Mutating an antibody Fv against a DUF6457 protein

The target is a DUF6457 domain-containing protein from Nocardioidaceae, and the sequence used here may be a single domain of it. The binding site spans a helical surface rich in charged residues, an adjoining turn, and a proline-rich tail with an acidic end.

Target sequence: MNLQQWTDEVRAALDIEVEPDLRAILDTARDVAHGVERPAAPVTAFLIGYAAGVRGGSVRDIEDVDAAVRNLVPTPPADDA

Starting antibody Fv: VH: QVKLVESGGGVVQPGRSLRLSCEASGFSFSYYLMHWVRQAPGKGLEWVAVIMLNEDDKYYADSVKGRFTISRDNSKNTVFMQMDSLRAEDTAVYYCHRPQYYKRNVAAYWGQGTLVTVSS VL: DIQMTQSPSTLSASVGDRVTITCRASQFTHFDLAWYQQKPGKAPKLLIYKADKLESGVPSRFSGSGSETHFTLTISSLQPDDVATYYCQEDDFGLLTFGQGTKVEIK

Modelled complex:
Amino acid sequence: MNLQQWTDEVRAALDIEVEPDLRAILDTARDVAHGVERPAAPVTAFLIGYAAGVRGGSVRDIEDVDAAVRNLVPTPPADDA
Amino acid sequence: QVKLVESGGGVVQPGRSLRLSCEASGFSFSYYLMHWVRQAPGKGLEWVAVIMLNEDDKYYADSVKGRFTISRDNSKNTVFMQMDSLRAEDTAVYYCHRPQYYKRNVAAYWGQGTLVTVSS
Amino acid sequence: DIQMTQSPSTLSASVGDRVTITCRASQFTHFDLAWYQQKPGKAPKLLIYKADKLESGVPSRFSGSGSETHFTLTISSLQPDDVATYYCQEDDFGLLTFGQGTKVEIK
Repeated sequence: MNLQQWTDEVRAALDIEVEPDLRAILDTARDVAHGVERPAAPVTAFLIGYAAGVRGGSVRDIEDVDAAVRNLVPTPPADDA
Repeated sequence: QVKLVESGGGVVQPGRSLRLSCEASGFSFSYYLMHWVRQAPGKGLEWVAVIMLNEDDKYYADSVKGRFTISRDNSKNTVFMQMDSLRAEDTAVYYCHRPQYYKRNVAAYWGQGTLVTVSS
Repeated sequence: DIQMTQSPSTLSASVGDRVTITCRASQFTHFDLAWYQQKPGKAPKLLIYKADKLESGVPSRFSGSGSETHFTLTISSLQPDDVATYYCQEDDFGLLTFGQGTKVEIK
């Protein structure tokens, strides 16, 4: 079973109509793991989903919350010349 | 310039310990997770350990769990690896590695490596 | 644990040939696959990140493609400077796995 199959199975069981953008979710989770700490990745993914759901759960709600969260991840200063 | 300089390698007998150091310069060290990656003579690359930005957030390959401890000191821009209960199969060049940081397309860097030889 | 298997283990080709190296994951990857070049006695050099992004300063004859469990590194026209061992690497939120390597030689 792969990630897409698992996701489809969970969506069916939970009656989730929105099709998640798996690449976007994983990119955010990876940024969080690298820029904060590894356990923060799944916690942040949960918080994004929760906040988007409270707002209505649309694709736009998910994208807006995701963008706000990605802006919180620290960006390192440029390397010295 | 970004530099990573490993030290502390040497020849030791099985069962003994070594401590590796990697001094970093030319970048904001505390913003990056750091790896140790090793390469046995004539063999491929093998990941050994990572330490995240939070110094308590660290992970190991199964082959070294319980024997090796990664740590960092951000005030000295240094990552360490304490290697206990060394075995012959730990013989390798050990590289310190700063991975690419995806949010700001930042280059990956490697040190030149330090050789650890475990033999009787 | 994800296992990364490269094919072939050794590849001999002529200057100017198109060379393709494959990397297969035992489970899906998180789309965060890199390709490294390593010459004897040297540290690895990053060529490709996120499966298909060319690192700055890397010649454009190198390209990457693939997703999930199947990835390729292509050298469109092999040059003598490309004699090296190539490794794929998966990054599992900070945990790395390397392929076993592919040695590229000039015939």

All structures and outcomes here come from computation, and no affinity has been measured. Heavy- and light-chain residues carry the prefixes H: and L:, and target residues carry none. Numbering is sequential along each chain and follows no antibody scheme. Each trial mutates the best design so far, called the incumbent, and is compared with it.

Trial 1 makes the mutation H:Phe27→Tyr in the first heavy-chain binding loop, CDR-H1, where the phenylalanine only grazes Asp79 and Asp80. The tyrosine form is predicted to grip the target just as tightly. Its ring packs against Asp79, and a salt bridge appears elsewhere between L:Lys50 and Asp27. These additions bring no evident benefit, and the starting design remains the incumbent.

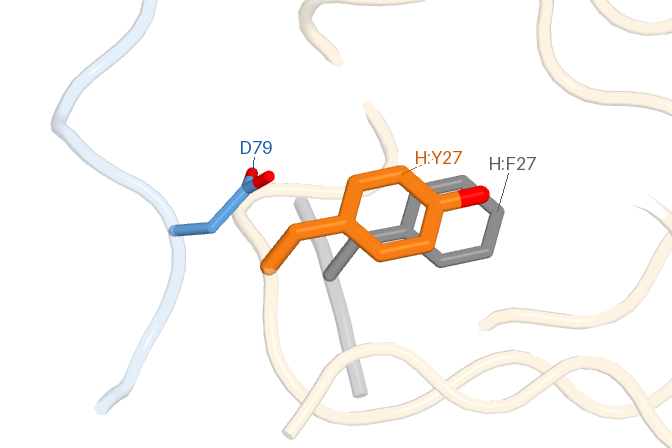
H:Phe27→Tyr beside Asp79, with the old side chain gray, the new one orange and the target blue. Throughout, dashed lines are the polar contacts of just the one model drawn; the description keeps to bonds found in a majority of the models.

Trial 2 tests L:Leu95→Ile in CDR-L3, where the leucine lies against Arg38. The computed outcome is no real change in binding. Isoleucine makes the same contact, probably because either isomer offers a similar hydrocarbon surface to the long arginine side chain. Leucine stays.

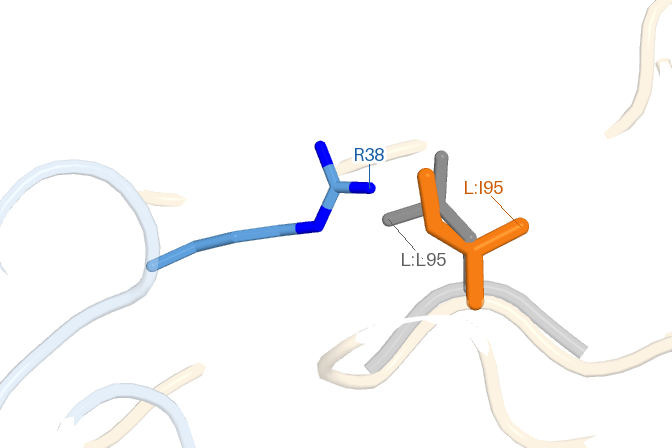
L:Leu95→Ile next to Arg38.

Trial 3 introduces H:Met52→Phe in CDR-H2, replacing another residue that rests on Arg38. Relative to the incumbent, the mutation makes the Fv a better binder in the prediction. Phenylalanine keeps the Arg38 contact and also reaches Ala33. A broad, rigid ring plausibly fills the space between them better than flexible methionine does, and aromatic faces are good partners for arginine. This design becomes the incumbent.

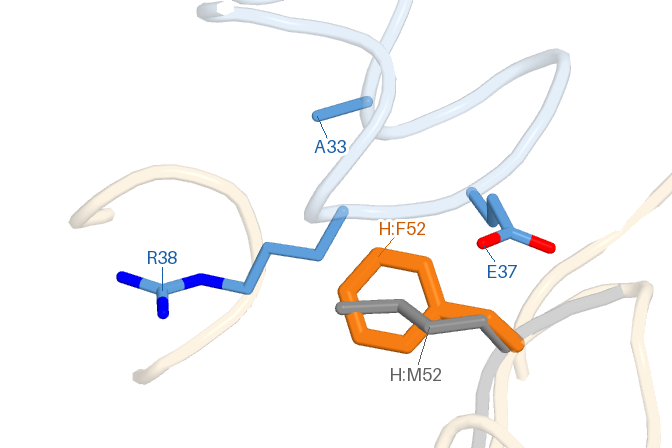
H:Met52→Phe with Ala33, Glu37 and Arg38.

Trial 4 makes H:Tyr59→Phe, removing the hydroxyl from a CDR-H2 ring that also packs against Arg38. The result is predicted to be a poorer binder than the incumbent. The ring still meets Arg38, so the contacts do not explain the loss. The hydroxyl may suit this polar setting or help support the loop, and tyrosine is retained.

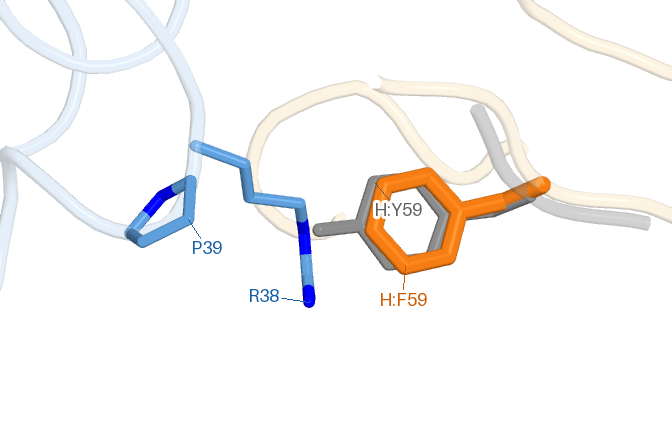
H:Tyr59→Phe near Arg38 and Pro39.

Trial 5 tests H:Tyr31→His in CDR-H1, where the tyrosine lies along Pro74, Thr75, Pro76 and Pro77. The model suggests that recognition of the target is essentially unaffected. Histidine touches only Pro76 and Pro77, and elsewhere L:Lys53 comes near the similarly charged Arg23. Proline rings pack well against aromatic faces, and the smaller imidazole may preserve enough of that interaction. The incumbent is unchanged.

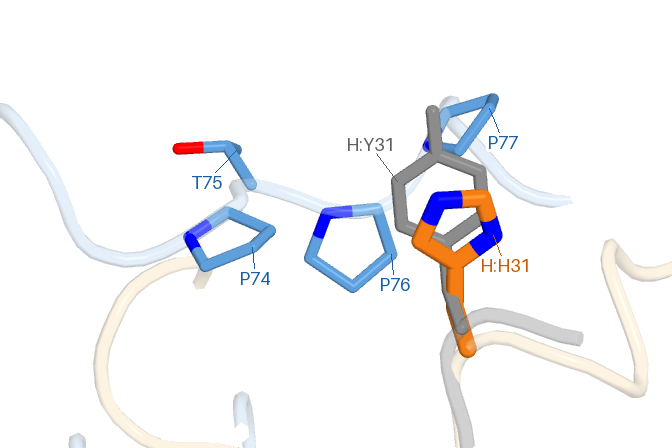
H:Tyr31→His alongside Pro74, Thr75, Pro76 and Pro77.

Trial 6 applies H:Ser28→Leu to a CDR-H1 residue that contacts Pro77. With this mutation, binding is expected to go down. Leucine still packs on Pro77 but finds no new partner, so the contacts offer no clear cause. A bulky hydrophobic group may simply be ill suited to this spot, and serine stays.

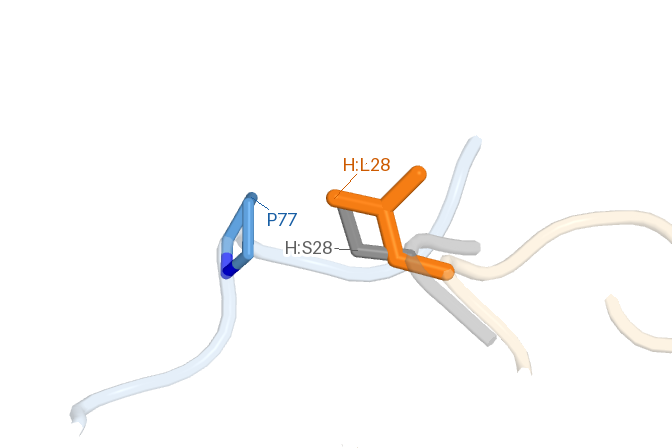
H:Ser28→Leu beside Pro77.

Trial 7 makes L:Asp32→Asn in CDR-L1, where the aspartate packs against Arg30 and forms a salt bridge with it. The asparagine form is modelled as gripping the target about as tightly. The packing survives, but the salt bridge goes, as does the contact between L:Phe93 and Ala33. This ion pair therefore seems dispensable, perhaps because its attraction barely repays the cost of taking the charges out of water. The mutation is not carried forward.

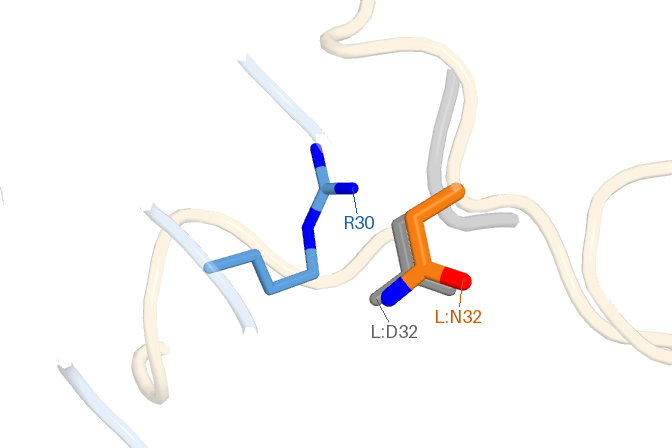
L:Asp32→Asn next to Arg30.

Trial 8 tests H:Tyr102→His in CDR-H3. In the incumbent, this tyrosine just brushes Asp31. The predicted outcome is much the same binding as before. Histidine touches Asp31 just as lightly, which suggests that neither ring contributes much there. Tyrosine remains.

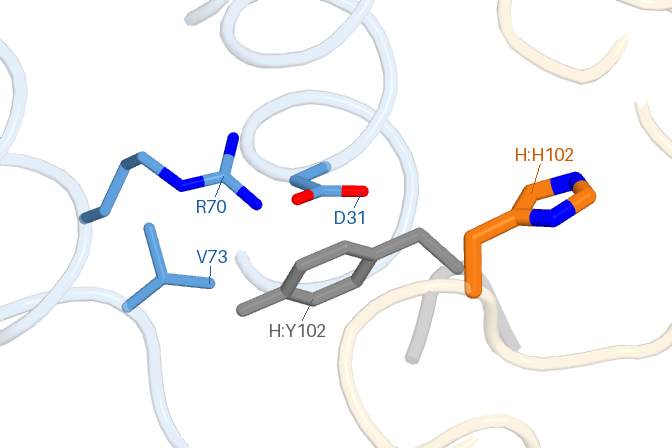
H:Tyr102→His with Asp31, Arg70 and Val73.

Trial 9 combines H:Gly26→Arg/L:Gly94→Arg. The first glycine, in CDR-H1, makes a backbone-to-backbone hydrogen bond with Asp80, while the second, in CDR-L3, lightly touches His34. Relative to the incumbent, the pair makes a poorer predicted binder. H:Arg26 keeps the backbone bond and L:Arg94 gains a hydrogen bond to His34, but H:Tyr101 loses its packing on Gly35. Glycine permits backbone shapes that other residues resist, so either loop could be strained. The trial cannot apportion the loss, and both mutations are dropped.

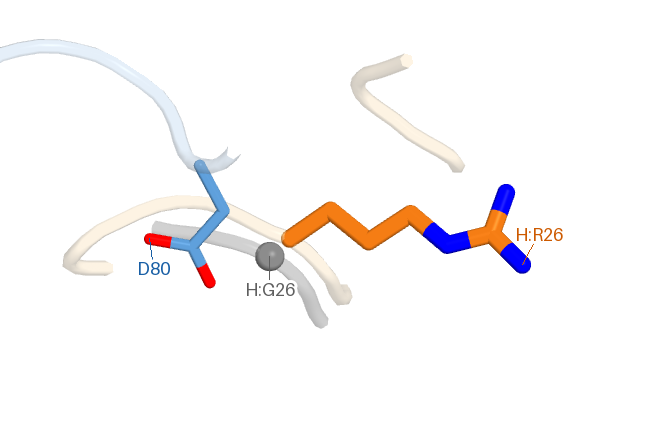
H:Gly26→Arg beside Asp80.

Trial 10 makes H:Gly26→Pro, again at the residue whose backbone bonds to Asp80. This design is predicted to bind less well than the incumbent. The hydrogen bond disappears, and proline has no stable contact with the target. Its ring restricts the backbone and leaves no amide hydrogen to donate, either of which could spoil the pairing with the tail. Glycine is kept.

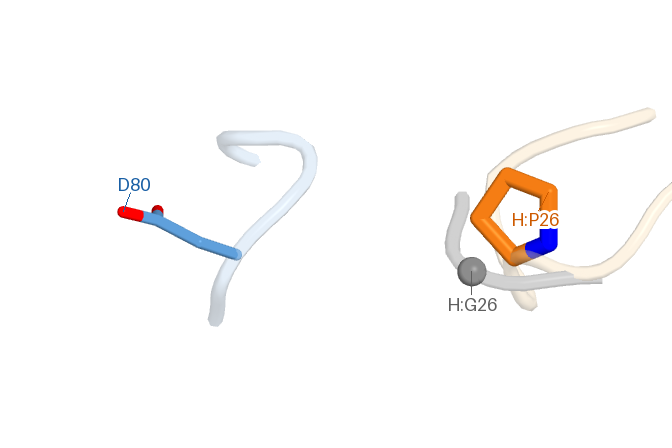
H:Gly26→Pro near Asp80.

Trial 11 pairs H:Tyr31→Asp/L:Asp32→Asn, altering the ring that covers Pro74 through Pro77 and the carboxylate that pairs with Arg30. The model suggests that the combination hinders recognition. H:Asp31 touches only Pro76, and L:Asn32 packs on Arg30 without a salt bridge. Because the light-chain mutation was neutral by itself, suspicion falls on the loss of the tyrosine ring. Neither mutation is adopted.

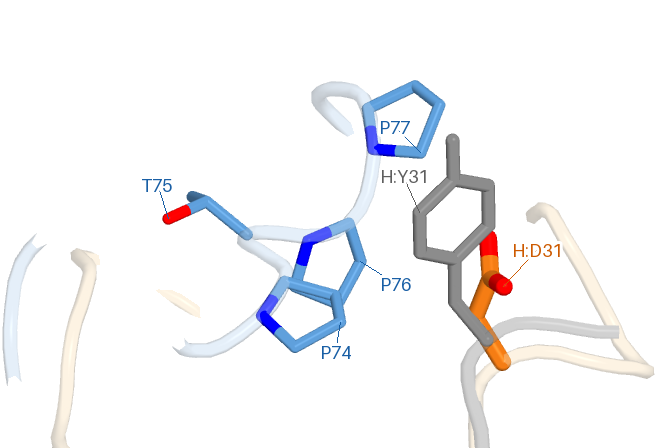
H:Tyr31→Asp alongside the segment from Pro74 to Pro77.

Trial 12 tests H:Gly26→Val at the backbone contact with Asp80. If valine is placed here, binding is predicted to fall. The hydrogen bond persists and valine adds packing on Asp80, but H:Tyr101 leaves Gly35 and L:Lys53 approaches Arg23. Every design lacking this glycine has fared worse, even with the bond intact, which points to a need for glycine's small size or backbone freedom. The incumbent stands.

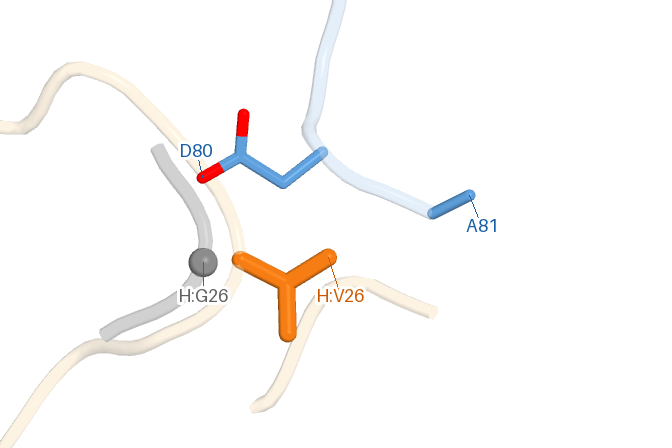
H:Gly26→Val with Asp80 and Ala81.

Trial 13 makes H:Tyr31→Asp alone, replacing the ring that runs from Pro74 to Pro77. The aspartate form is predicted to hold the target less tightly. Once again only the Pro76 contact remains, and this mutation could by itself account for the loss in trial 11. Since histidine was tolerated, the likely requirement is a flat ring against the prolines, which a short, charged side chain cannot supply. Tyrosine stays.

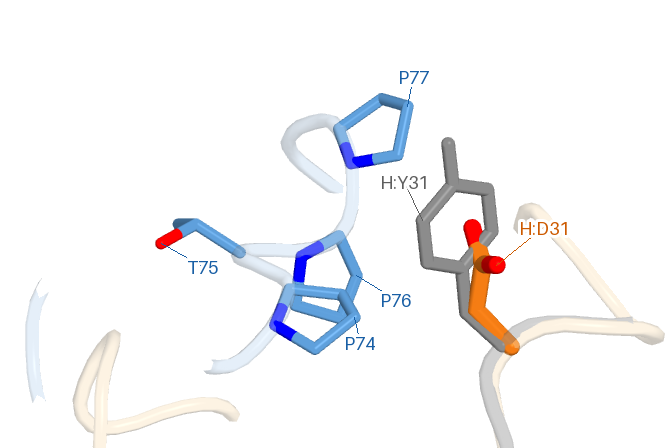
H:Tyr31→Asp with Pro74, Thr75, Pro76 and Pro77.

Trial 14 combines H:Leu53→Arg/L:Phe93→Leu. The leucine, in CDR-H2, rests on Gly35. The phenylalanine, in CDR-L3, packs against Ala29, Arg30, Ala33 and Arg38, and its backbone hydrogen-bonds to Arg38. The computed outcome is a gain in binding. H:Arg53 retains the Gly35 packing, hydrogen-bonds to that residue's backbone and reaches Pro74. L:Leu93 keeps the old contacts except for Ala33. Elsewhere, new packing joins H:Asn54 to Glu37, H:Arg104 to Pro77 and L:His30 to Leu3.

Arginine's length and hydrogen-bond donors plausibly suit the gap between helix end and tail, while leucine may fit the helix face more easily. Neither mutation is tested alone, so the credit belongs to the pair, and both pass into the new incumbent.

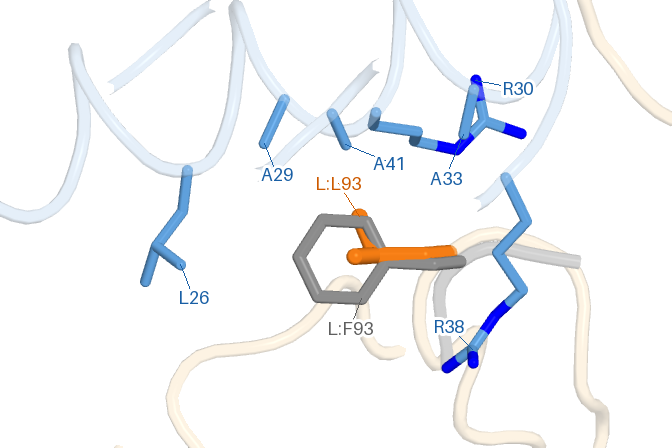
L:Phe93→Leu among Leu26, Ala29, Arg30, Ala33, Arg38 and Ala41.

Trial 15 makes H:Ser28→Gly/L:Leu95→Ser, at residues that pack on Pro77 and Arg38 respectively. Relative to the incumbent, the pair gives an equivalent binder in the model. Glycine scarcely reaches Pro77, and the new serine exchanges packing for a hydrogen bond to Arg38. L:Asp92 loses its salt bridge to that arginine, while L:Phe31 picks up contact with Leu26. Gains and losses may cancel, and the incumbent is retained.

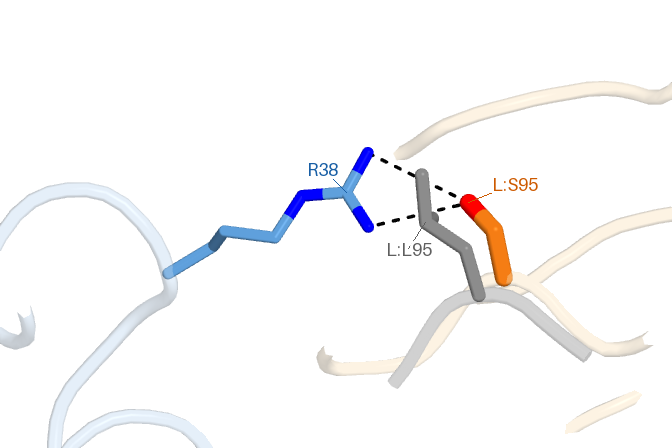
L:Leu95→Ser next to Arg38.

Trial 16 tests L:Gly94→Ser/L:Leu95→Tyr, at neighbors in CDR-L3 that graze His34 and lie against Arg38 respectively. The result is expected to be a weaker binder than the incumbent. Serine hydrogen-bonds to His34, tyrosine packs on Arg38, and L:Phe31 meets Leu26. However, the salt bridges from L:Asp32 to Arg30 and from L:Asp92 to Arg38 both disappear. Each was lost separately in a neutral trial, so they may matter only together or may signal that the added bulk disturbs the loop. Neither mutation can be singled out, and both are discarded.

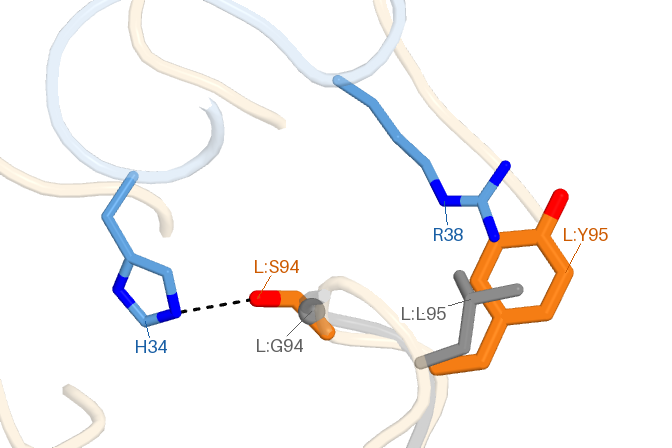
L:Gly94→Ser/L:Leu95→Tyr with His34 and Arg38.

Trial 17 makes L:Asp91→Glu in CDR-L3. In the incumbent, this aspartate forms a salt bridge with Arg30 and a hydrogen bond with His34. The model suggests that the mutation enhances recognition. Glutamate preserves both interactions and adds packing against Arg30, while L:Phe31 gains contact with Leu26. The extra methylene probably lets the same charge reach its partners more comfortably. The mutation is carried forward.

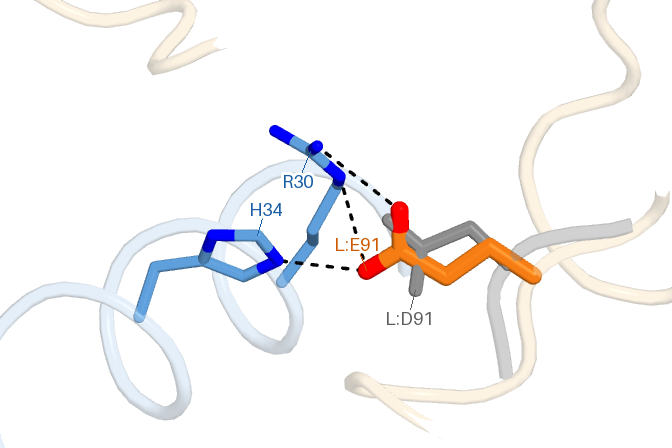
L:Asp91→Glu with Arg30 and His34.

This design is the best overall. It carries H:Met52→Phe/H:Leu53→Arg/L:Asp91→Glu/L:Phe93→Leu and is predicted to bind far better than the starting Fv, with a confidently modelled interface.

Final sequence: VH: QVKLVESGGGVVQPGRSLRLSCEASGFSFSYYLMHWVRQAPGKGLEWVAVIFRNEDDKYYADSVKGRFTISRDNSKNTVFMQMDSLRAEDTAVYYCHRPQYYKRNVAAYWGQGTLVTVSS VL: DIQMTQSPSTLSASVGDRVTITCRASQFTHFDLAWYQQKPGKAPKLLIYKADKLESGVPSRFSGSGSETHFTLTISSLQPDDVATYYCQEEDLGLLTFGQGTKVEIK

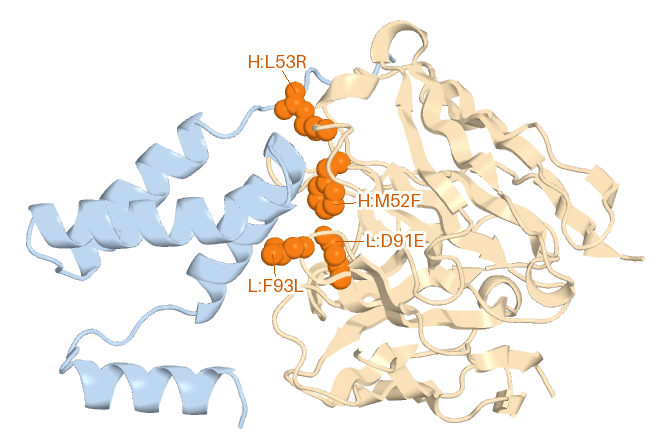
The final complex, with the target pale blue, the Fv pale orange and the mutated side chains as orange spheres.

On the helix and its turn, the predictions favor close packing around Arg30, Ala33, His34 and Arg38. That means an aromatic ring at H:52, tyrosine at H:59, and the longer acid, glutamate, at L:91. Arginine at H:53, spanning Gly35 and Pro74, is favored together with leucine at L:93. Leucine or isoleucine serves at L:95, and the charge at L:32 appears optional.

Along the tail, the predictions favor a ring at H:31 against the prolines, a small residue at H:28, and glycine at H:26 beside Asp80. CDR-H3 also holds the tail in the model, with H:Arg98 pairing with Asp79 and H:Tyr101, H:Lys103 and H:Arg104 bonding to its backbone, although no trial tests these residues.

The changes to avoid are replacing H:Gly26, or placing leucine at H:28, aspartate at H:31 or phenylalanine at H:59. Enlarging L:Gly94 also deserves caution, though it was tried only alongside other mutations. An added hydrogen bond alone does not ensure better predicted binding, and the favored designs extend the packing while keeping their existing polar contacts at the mutated positions.